The starting design is an antibody Fv, a paired heavy and light variable domain, for which the prediction finds no settled position on the target. That target is a DUF4351 domain-containing protein from an unclassified Okeania, and the sequence used may be a single domain of it. All structures and outcomes here are computed rather than measured, so real binding may differ.

Target sequence: MSPEELEIVENRGIAMQDERGRIAYAEEQGEARGEAKGRLNQAIALVKLLIIQRFGEVSEDISSQIEGLPLADVEDLVKAFLSFNSLQDLESWLQERLI

Starting design: VH: QVQLQQSGPGLVKPSGTLSLTCAVSGASISSIALFSWVRQSPGRGLEWIGGIINPERINYSPSLKSRVTMSVDQPKNQFSLHLTSVTAADTAVYYCARLTPVGAYWGQGTLVTVSS VL: DIQLTQSPSSLSVSVGDRVTITCRASQAIDYRLAWYQQKPGKAPKLLLYAASTLQSGVPSRFSGSGSGTDFTLTISSLQPEDFATYYCQHINGQVFFGGGTKVEIK

Here is the predicted structure of the unmutated complex.
Amino acid sequence: MSPEELEIVENRGIAMQDERGRIAYAEEQGEARGEAKGRLNQAIALVKLLIIQRFGEVSEDISSQIEGLPLADVEDLVKAFLSFNSLQDLESWLQERLI
Amino acid sequence: QVQLQQSGPGLVKPSGTLSLTCAVSGASISSIALFSWVRQSPGRGLEWIGGIINPERINYSPSLKSRVTMSVDQPKNQFSLHLTSVTAADTAVYYCARLTPVGAYWGQGTLVTVSS
Amino acid sequence: DIQLTQSPSSLSVSVGDRVTITCRASQAIDYRLAWYQQKPGKAPKLLLYAASTLQSGVPSRFSGSGSGTDFTLTISSLQPEDFATYYCQHINGQVFFGGGTKVEIK
Repeated sequence: MSPEELEIVENRGIAMQDERGRIAYAEEQGEARGEAKGRLNQAIALVKLLIIQRFGEVSEDISSQIEGLPLADVEDLVKAFLSFNSLQDLESWLQERLI
Repeated sequence: QVQLQQSGPGLVKPSGTLSLTCAVSGASISSIALFSWVRQSPGRGLEWIGGIINPERINYSPSLKSRVTMSVDQPKNQFSLHLTSVTAADTAVYYCARLTPVGAYWGQGTLVTVSS
Repeated sequence: DIQLTQSPSSLSVSVGDRVTITCRASQAIDYRLAWYQQKPGKAPKLLLYAASTLQSGVPSRFSGSGSGTDFTLTISSLQPEDFATYYCQHINGQVFFGGGTKVEIK
């Protein structure tokens, strides 16, 4: 193998390793993002079930606002929910928290 | 799908009153949101004018409070802006918006020019 | 009253650059900060809310961080469609906007 042929093989090897690194990083970021979104969706589903069980169906507007909450707000809603006596308490909580 | 449609004149005389209306579809004007008017002078940033938290509670920007009123027409699902004693400084694109911490819907914008 | 101070006021950058924009609140606002993108002649478009949550349909090259008073919007690799003005925003009975950051081509 000539020196020129060896250099070409080495450069192709380096390029392949760089590309494999970029692919692995992208997959790791996608998996971590998917797990966080899954935890959020489960928390939202659980809190909505609790609300429906105790107070009945909520309006689509209220439902969509709960679905948009980040995880920390959903967790705070669960804590506050224990103190609610009516759907009006949920509506007031959302208004004060969000507006 | 929430949509906001603006209406009102784009030309107002100095000392007159700027009046705009925003028709809301896909959500109730009574829903939990800040139904707002926001303006933007040419080449400048966004300036919040005021907002309706619920039909009985309306907040105004302190800088415009003396000249601005807003109102709600619940049967028509609309809200309106009235800005009095206008000058050339009030020339701007005016937007209505439905704002929450987790979402935003904007009207199409209305260029209002204050000119003789 | 809450003041939102954005920096820088403008940026001259190239496609592919990493762009960082900061927003500082005059008092603690937790994570309750949103980022908007606005192109000329268009209404503002929500990019992120709650400091770091991407709005549906927003490319993953946009990210946000911060809580309390100091917040950052990052574009990991600027694309041609990202040349625009960016605003931070907070809602607390009123709406507070930052002064804006214009990202323009170098």

Antibody residues carry the prefix H: for the heavy chain or L: for the light chain and are numbered sequentially along each chain, not by an antibody scheme. Residues without a prefix belong to the target. Each variant is made from, and compared with, the parent sequence, meaning the best design up to that point.

Variant 1 changes L:Tyr49 to Leu, at a framework position just before CDR-L2. With the starting design unplaced, the tyrosine has no known partner. The variant comes out behind in the prediction and is not reliably placed either. Leucine keeps some hydrophobic bulk while giving up the ring and hydroxyl, but there are no dependable contacts to explain the result.

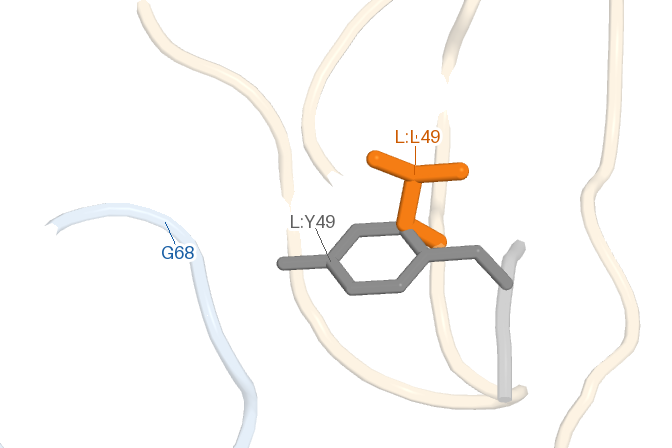
L:Tyr49 to Leu near Gly68, with the old side chain in gray, the new one in orange and the target in blue, as in all close-ups. Dashes in these pictures mark polar contacts in a single prediction; the description keeps to bonds found in a majority of the models.

Variant 2 changes H:Pro101 to Asp in CDR-H3, where the proline likewise has no established contact. This is predicted to be harmful, and the complex stays ill defined. Aspartate adds a negative charge and frees a backbone that proline restrains, either of which could be a cost.

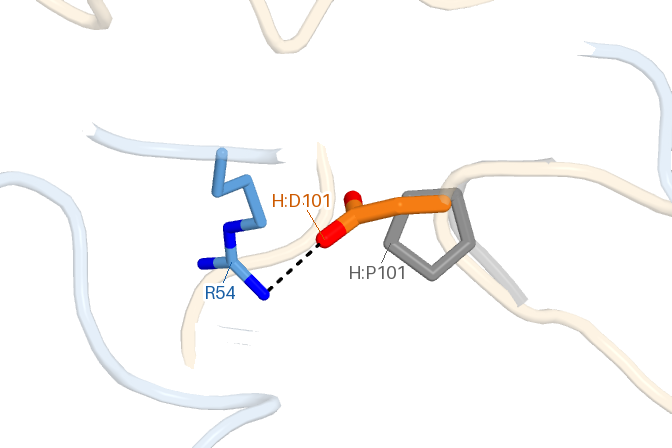
H:Pro101 to Asp near Arg54, with the old binder laid onto the new pose.

In variant 3, the change is L:Tyr49 to Asp, again with no contact assignable to the tyrosine. The calculation disfavors it. No convincing pose emerges, so it is unclear whether the new charge or the loss of the large ring matters more.

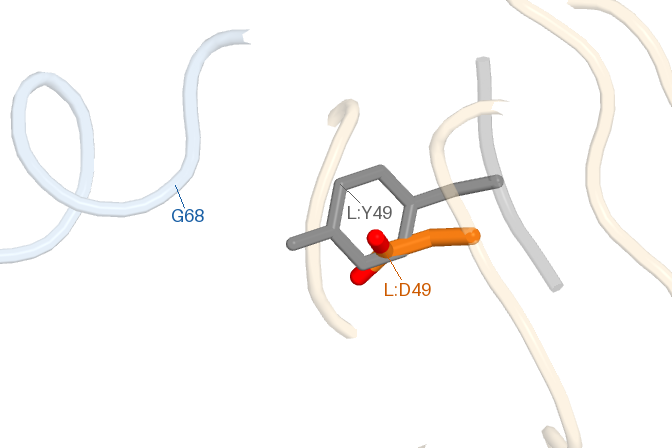
L:Tyr49 to Asp, shown with Gly68.

Variant 4 changes L:Asn92 to Met in CDR-L3, another position with no known partner. The change is expected to hurt. Trading a short polar amide for a flexible hydrophobic chain leaves the placement uncertain, and no specific cause can be identified.

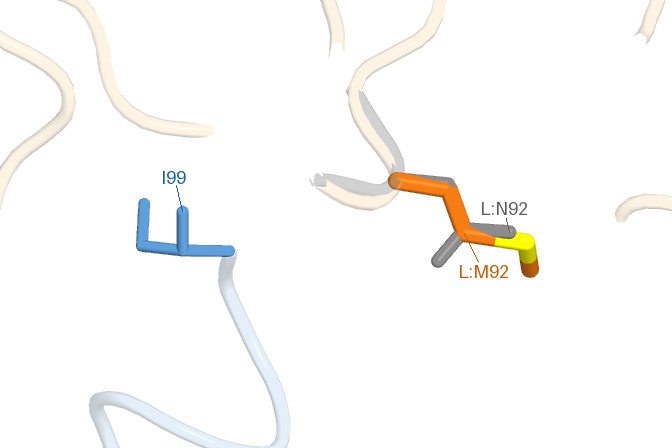
L:Asn92 to Met near Ile99, with the old binder laid onto the new pose.

Variant 5 changes L:Tyr49 to Glu, still in the unplaced starting design. It comes out behind in the prediction. Glutamate reaches farther than aspartate with the same charge, yet it too leaves the antibody without a defined site.

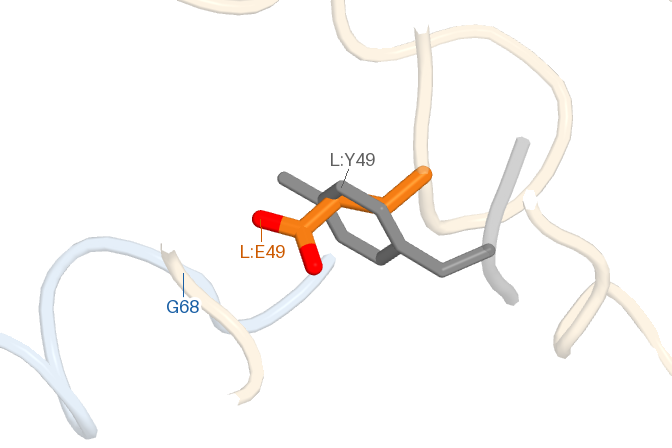
L:Tyr49 to Glu, shown with Gly68.

Variant 6 changes H:Pro55 to Val in CDR-H2, where no contact can be assigned to the proline. The calculation strongly favors this change, and the variant becomes the parent sequence. The antibody now settles against the C-terminal part of the target, although H:Val55 itself makes no consistent contact, so the effect appears to be indirect. Replacing proline restores a backbone NH and removes a ring constraint, which may let CDR-H2 take a shape that suits the surface.

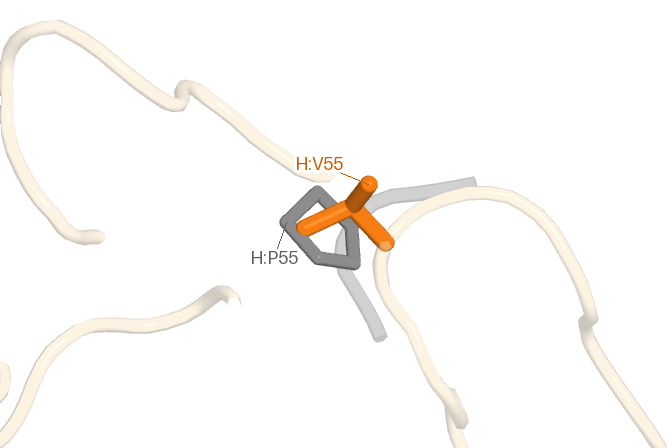
H:Pro55 to Val, with no target residue close enough to be drawn.

Variant 7 changes L:Tyr49 to Lys. In the new parent sequence, the tyrosine lies against Gly68 and forms a hydrogen bond to its backbone. The change is predicted to be harmful. Lysine keeps a hydrogen bond to that backbone but rests on Ile99 instead. Elsewhere, H:Thr100 leaves Gln65 and forms a backbone hydrogen bond with Ile99, H:Pro101 gains contact with Gln65 and Leu94, and L:Gly93 loses its backbone hydrogen bond with Leu98. Glycine has no side chain, leaving a flat patch that an aromatic ring can cover. Leu, Asp, Glu and Lys all lack such a ring, which may be their shared weakness, although only lysine is tested in a defined complex.

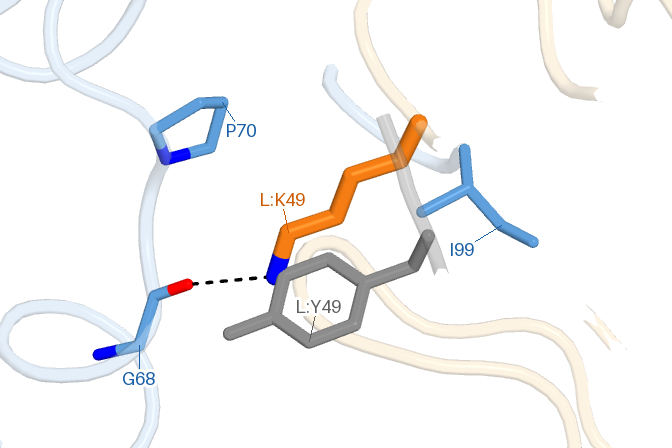
L:Tyr49 to Lys, shown with Gly68, Pro70 and Ile99.

Variant 8 changes H:Arg57 to Phe in CDR-H2, where the arginine leans on Ile99 at the end of the target sequence. This is expected to hurt badly, and the antibody no longer has a reliable position. Phenylalanine might seem a natural partner for isoleucine, but arginine offers a long, flexible aliphatic stem with a tip that can stay in water. A rigid ring probably cannot reproduce that arrangement, and the lost charge may also matter.

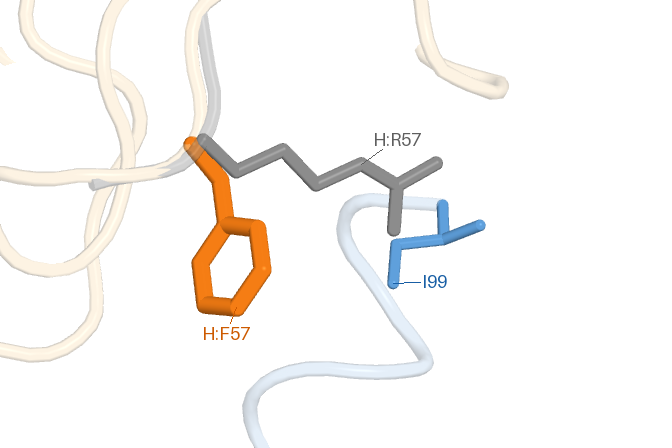
H:Arg57 to Phe near Ile99, with the variant laid onto the earlier design's pose.

In variant 9, the change is L:Tyr31 to Trp in CDR-L1. The tyrosine sits against Ala72 and Asp73 and is hydrogen bonded to Asp73. The variant comes out far behind in the prediction, with no trustworthy pose. Tryptophan is aromatic too, but it is larger and holds its hydrogen bond donor in a different place. The site probably needs tyrosine's particular combination of ring and terminal hydroxyl.

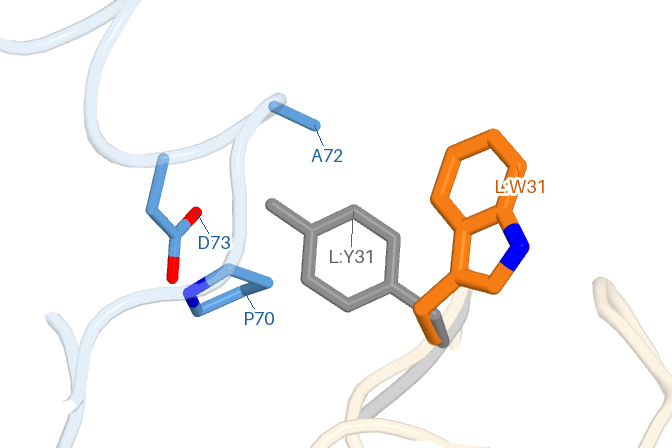
L:Tyr31 to Trp near Pro70, Ala72 and Asp73, with the variant laid onto the earlier design's pose.

Variant 10 changes L:Thr53 to Asn in CDR-L2, where the threonine only grazes Gly68 and Pro70. The calculation strongly disfavors it, and the defined complex is lost. Such light contacts do not explain so large an effect. The branched threonine side chain may help to shape this edge of the binding surface.

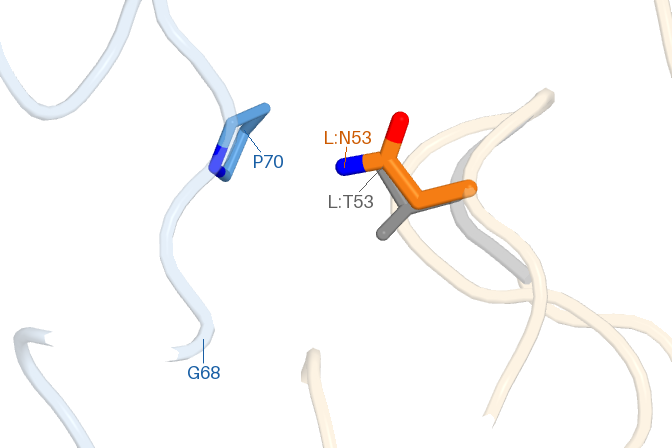
L:Thr53 to Asn near Gly68 and Pro70, with the variant laid onto the earlier design's pose.

Variant 11 changes H:Asn54 to Gln in CDR-H2, at a position in slight contact with Gln95. The change is predicted to be helpful and is carried forward with H:Val55 in the parent sequence. The glutamine also just brushes Gln95, so the contacts show no clear cause. Its extra methylene may give the same amide group a more comfortable reach toward a polar neighbor.

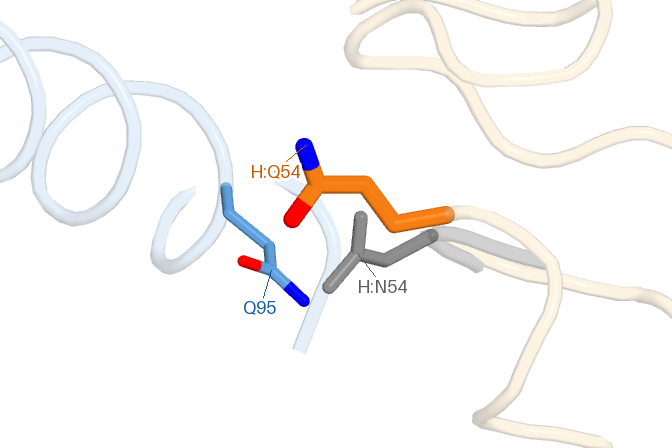
H:Asn54 to Gln, shown with Gln95.

Variant 12 combines H:Leu34 to Ile in CDR-H1 with H:Ile53 to Leu in CDR-H2. H:Leu34 lightly touches Leu98, while H:Ile53 rests on Gln95. The pair is expected to hurt considerably. H:Ile34 has no stable contact, H:Leu53 lies against Ile99, and H:Ile32 picks up Leu98. Farther away, H:Val102 loses Leu69 and L:Tyr31 loses Ala72. Both changes merely move a branch point in the side chain, yet they seem to shift the fit across both chains. Their separate effects cannot be told apart.

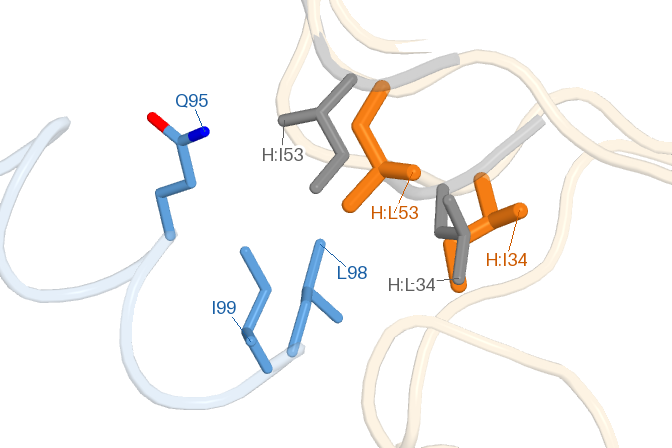
H:Ile53 to Leu and H:Leu34 to Ile, shown with Gln95, Leu98 and Ile99.

Variant 13 changes H:Arg98 to Ser in CDR-H3, where the arginine forms a salt bridge with Asp61. It is predicted to be very harmful, and the placement becomes uncertain. Serine is short and uncharged and cannot replace that pairing, which suggests that the salt bridge helps to anchor the antibody.

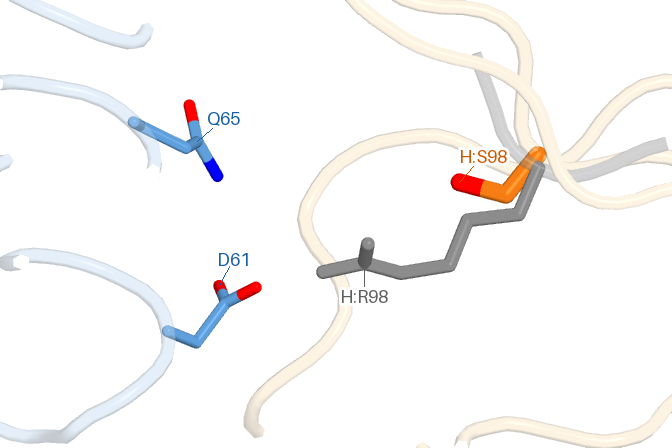
H:Arg98 to Ser near Asp61 and Gln65, with the variant laid onto the earlier design's pose.

Variant 14 changes L:Tyr31 to Val, at the position that covers Ala72 and hydrogen bonds to Asp73. It comes out well behind in the prediction and has no settled pose. Valine lacks both the reach and the hydroxyl of tyrosine. Together with the tryptophan result, this suggests that neither hydrophobicity nor aromatic bulk is enough here.

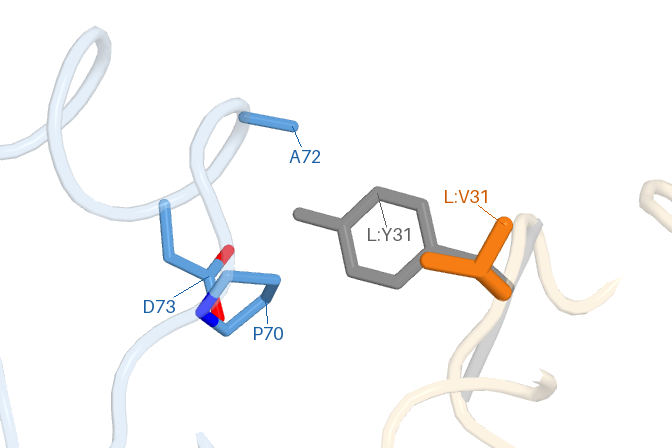
L:Tyr31 to Val near Pro70, Ala72 and Asp73, with the variant laid onto the earlier design's pose.

Variant 15 combines H:Leu34 to Ile with H:Gly103 to Glu in CDR-H3. The leucine is in marginal contact with Leu98, and the glycine has no regular partner. The calculation favors the pair, and both changes join the parent sequence. H:Ile34 still only skims Leu98, while H:Glu103 forms a hydrogen bond to Ser64, despite lying near the like-charged Asp61. H:Ile53 moves from Gln95 onto Leu98, a better chemical match for a hydrophobic side chain. The new hydrogen bond and this repacking may both contribute, and the nearby H:Arg98 may soften the repulsion, but neither change is tested alone.

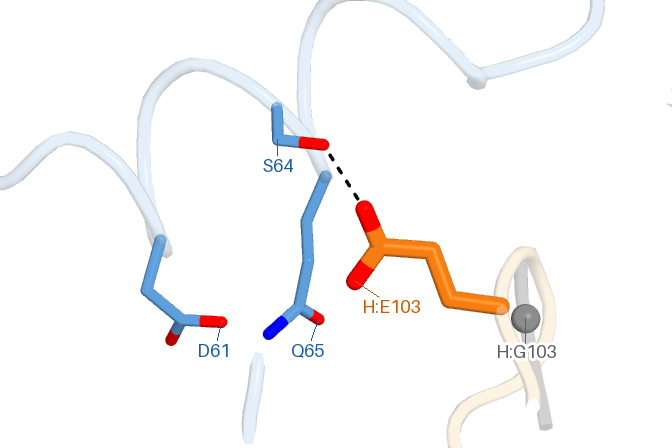
H:Gly103 to Glu, shown with Asp61, Ser64 and Gln65.

Variant 16 pairs H:Ile53 to Leu with H:Pro101 to Asn. In the parent sequence, both residues press against Leu98, and the proline also contacts Arg97. The combination is expected to hurt. H:Leu53 sits on Gln95 instead of Leu98. H:Asn101 keeps contact with Leu98 and hydrogen bonds to the backbone of Leu94, and L:Arg32 gains a hydrogen bond to the backbone of Arg97. The added polar contacts may not repay the weaker hydrophobic cover of Leu98 or the lost rigidity of proline, though the cost cannot be assigned to either change.

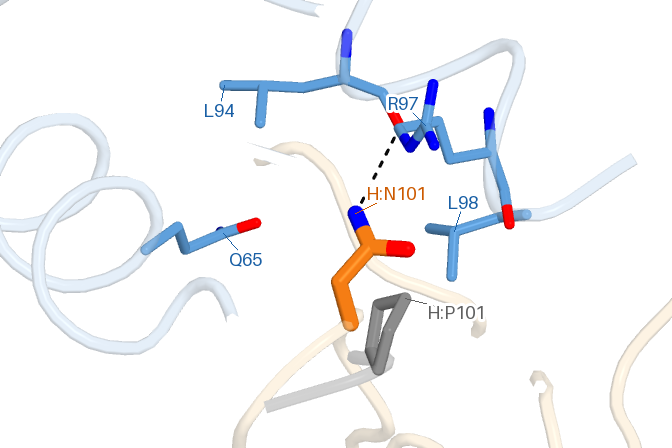
H:Pro101 to Asn in variant 16, shown with Gln65, Leu94, Arg97 and Leu98.

Variant 17 pairs H:Ser31 to His in CDR-H1 with H:Pro101 to Asn. The serine lightly touches Asp61, and the proline lies against Arg97 and Leu98. This variant is strongly disfavored by the calculation. H:His31 contacts Asp61 and hydrogen bonds to it. H:Asn101 rests on Leu98 and forms hydrogen bonds with the backbones of Arg97 and Leu98, but H:Ile53 loses its hold on Leu98. As in variant 16, new hydrogen bonds accompany the loss of that hydrophobic contact. They may largely replace bonds to water and so gain little, but the two changes are again not separated.

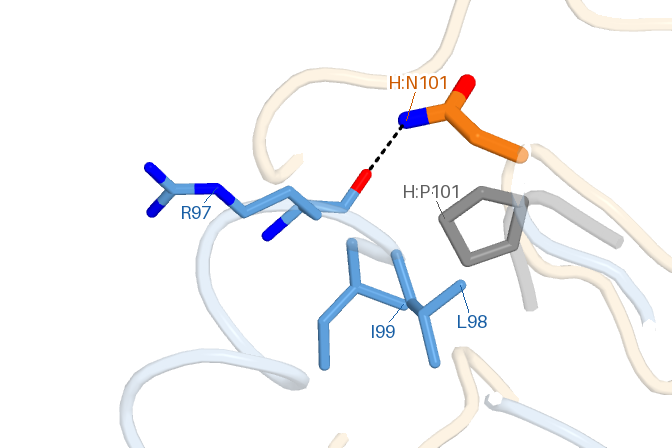
H:Pro101 to Asn in variant 17, shown with Arg97, Leu98 and Ile99.

The best design overall is variant 15, which comes out far ahead of the starting design in the prediction and has a well-defined modelled interface. It carries H:Leu34 to Ile, H:Asn54 to Gln, H:Pro55 to Val and H:Gly103 to Glu, with the light chain unchanged.

Final design: VH: QVQLQQSGPGLVKPSGTLSLTCAVSGASISSIAIFSWVRQSPGRGLEWIGGIIQVERINYSPSLKSRVTMSVDQPKNQFSLHLTSVTAADTAVYYCARLTPVEAYWGQGTLVTVSS VL: DIQLTQSPSSLSVSVGDRVTITCRASQAIDYRLAWYQQKPGKAPKLLLYAASTLQSGVPSRFSGSGSGTDFTLTISSLQPEDFATYYCQHINGQVFFGGGTKVEIK

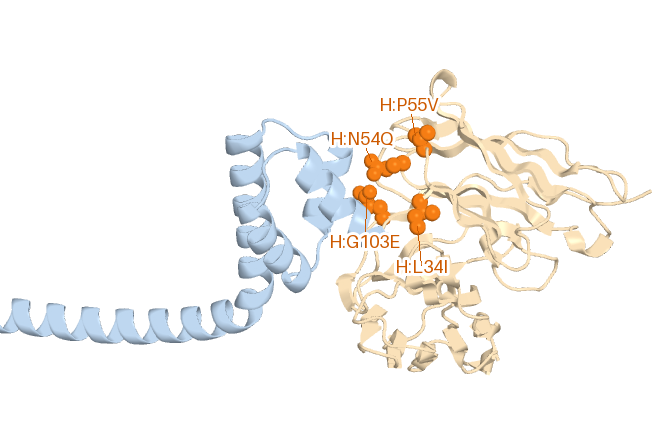
The whole final complex, with the target in pale blue, the binder in pale orange and the side chains that differ from the start as orange spheres.

On this target, the predictions favor a binder that spans two stretches, Asp61 to Asp73 and Glu91 to Ile99. In the second, Leu98 is the hydrophobic center, covered by H:Ile53, H:Pro101 and L:Ile91 and held by a backbone hydrogen bond from L:Gly93. Beside it, H:Ile32 lies against Glu91, Leu94 and Gln95, the amide of H:Gln54 hydrogen bonds to Gln95 in the final design, and the long side chain of H:Arg57 rests on Ile99.

Along the first stretch, the predictions favor a positive charge for Asp61, supplied by H:Arg98, and a tyrosine ring and hydroxyl for Ala72 and Asp73, supplied by L:Tyr31. A flat ring with a hydrogen bond donor, L:Tyr49, suits Gly68. Compact side chains fill the space between, with H:Thr100 on Gln65, H:Val102 on Gln65, Gly68 and Leu69, and L:Ala50 on Pro70. A partner for Ser64, here H:Glu103, may also help. The largest gain comes from outside the contact surface, with valine in place of H:Pro55.

The predictions disfavor every tested replacement of L:Tyr31, L:Tyr49, L:Thr53, H:Arg57 and H:Arg98, as well as all variants that alter H:Ile53 or H:Pro101, though most of those carry a second change. Above all, they argue against removing the partners of Asp61 and Asp73, and against giving up hydrophobic cover of Leu98 in exchange for extra hydrogen bonds.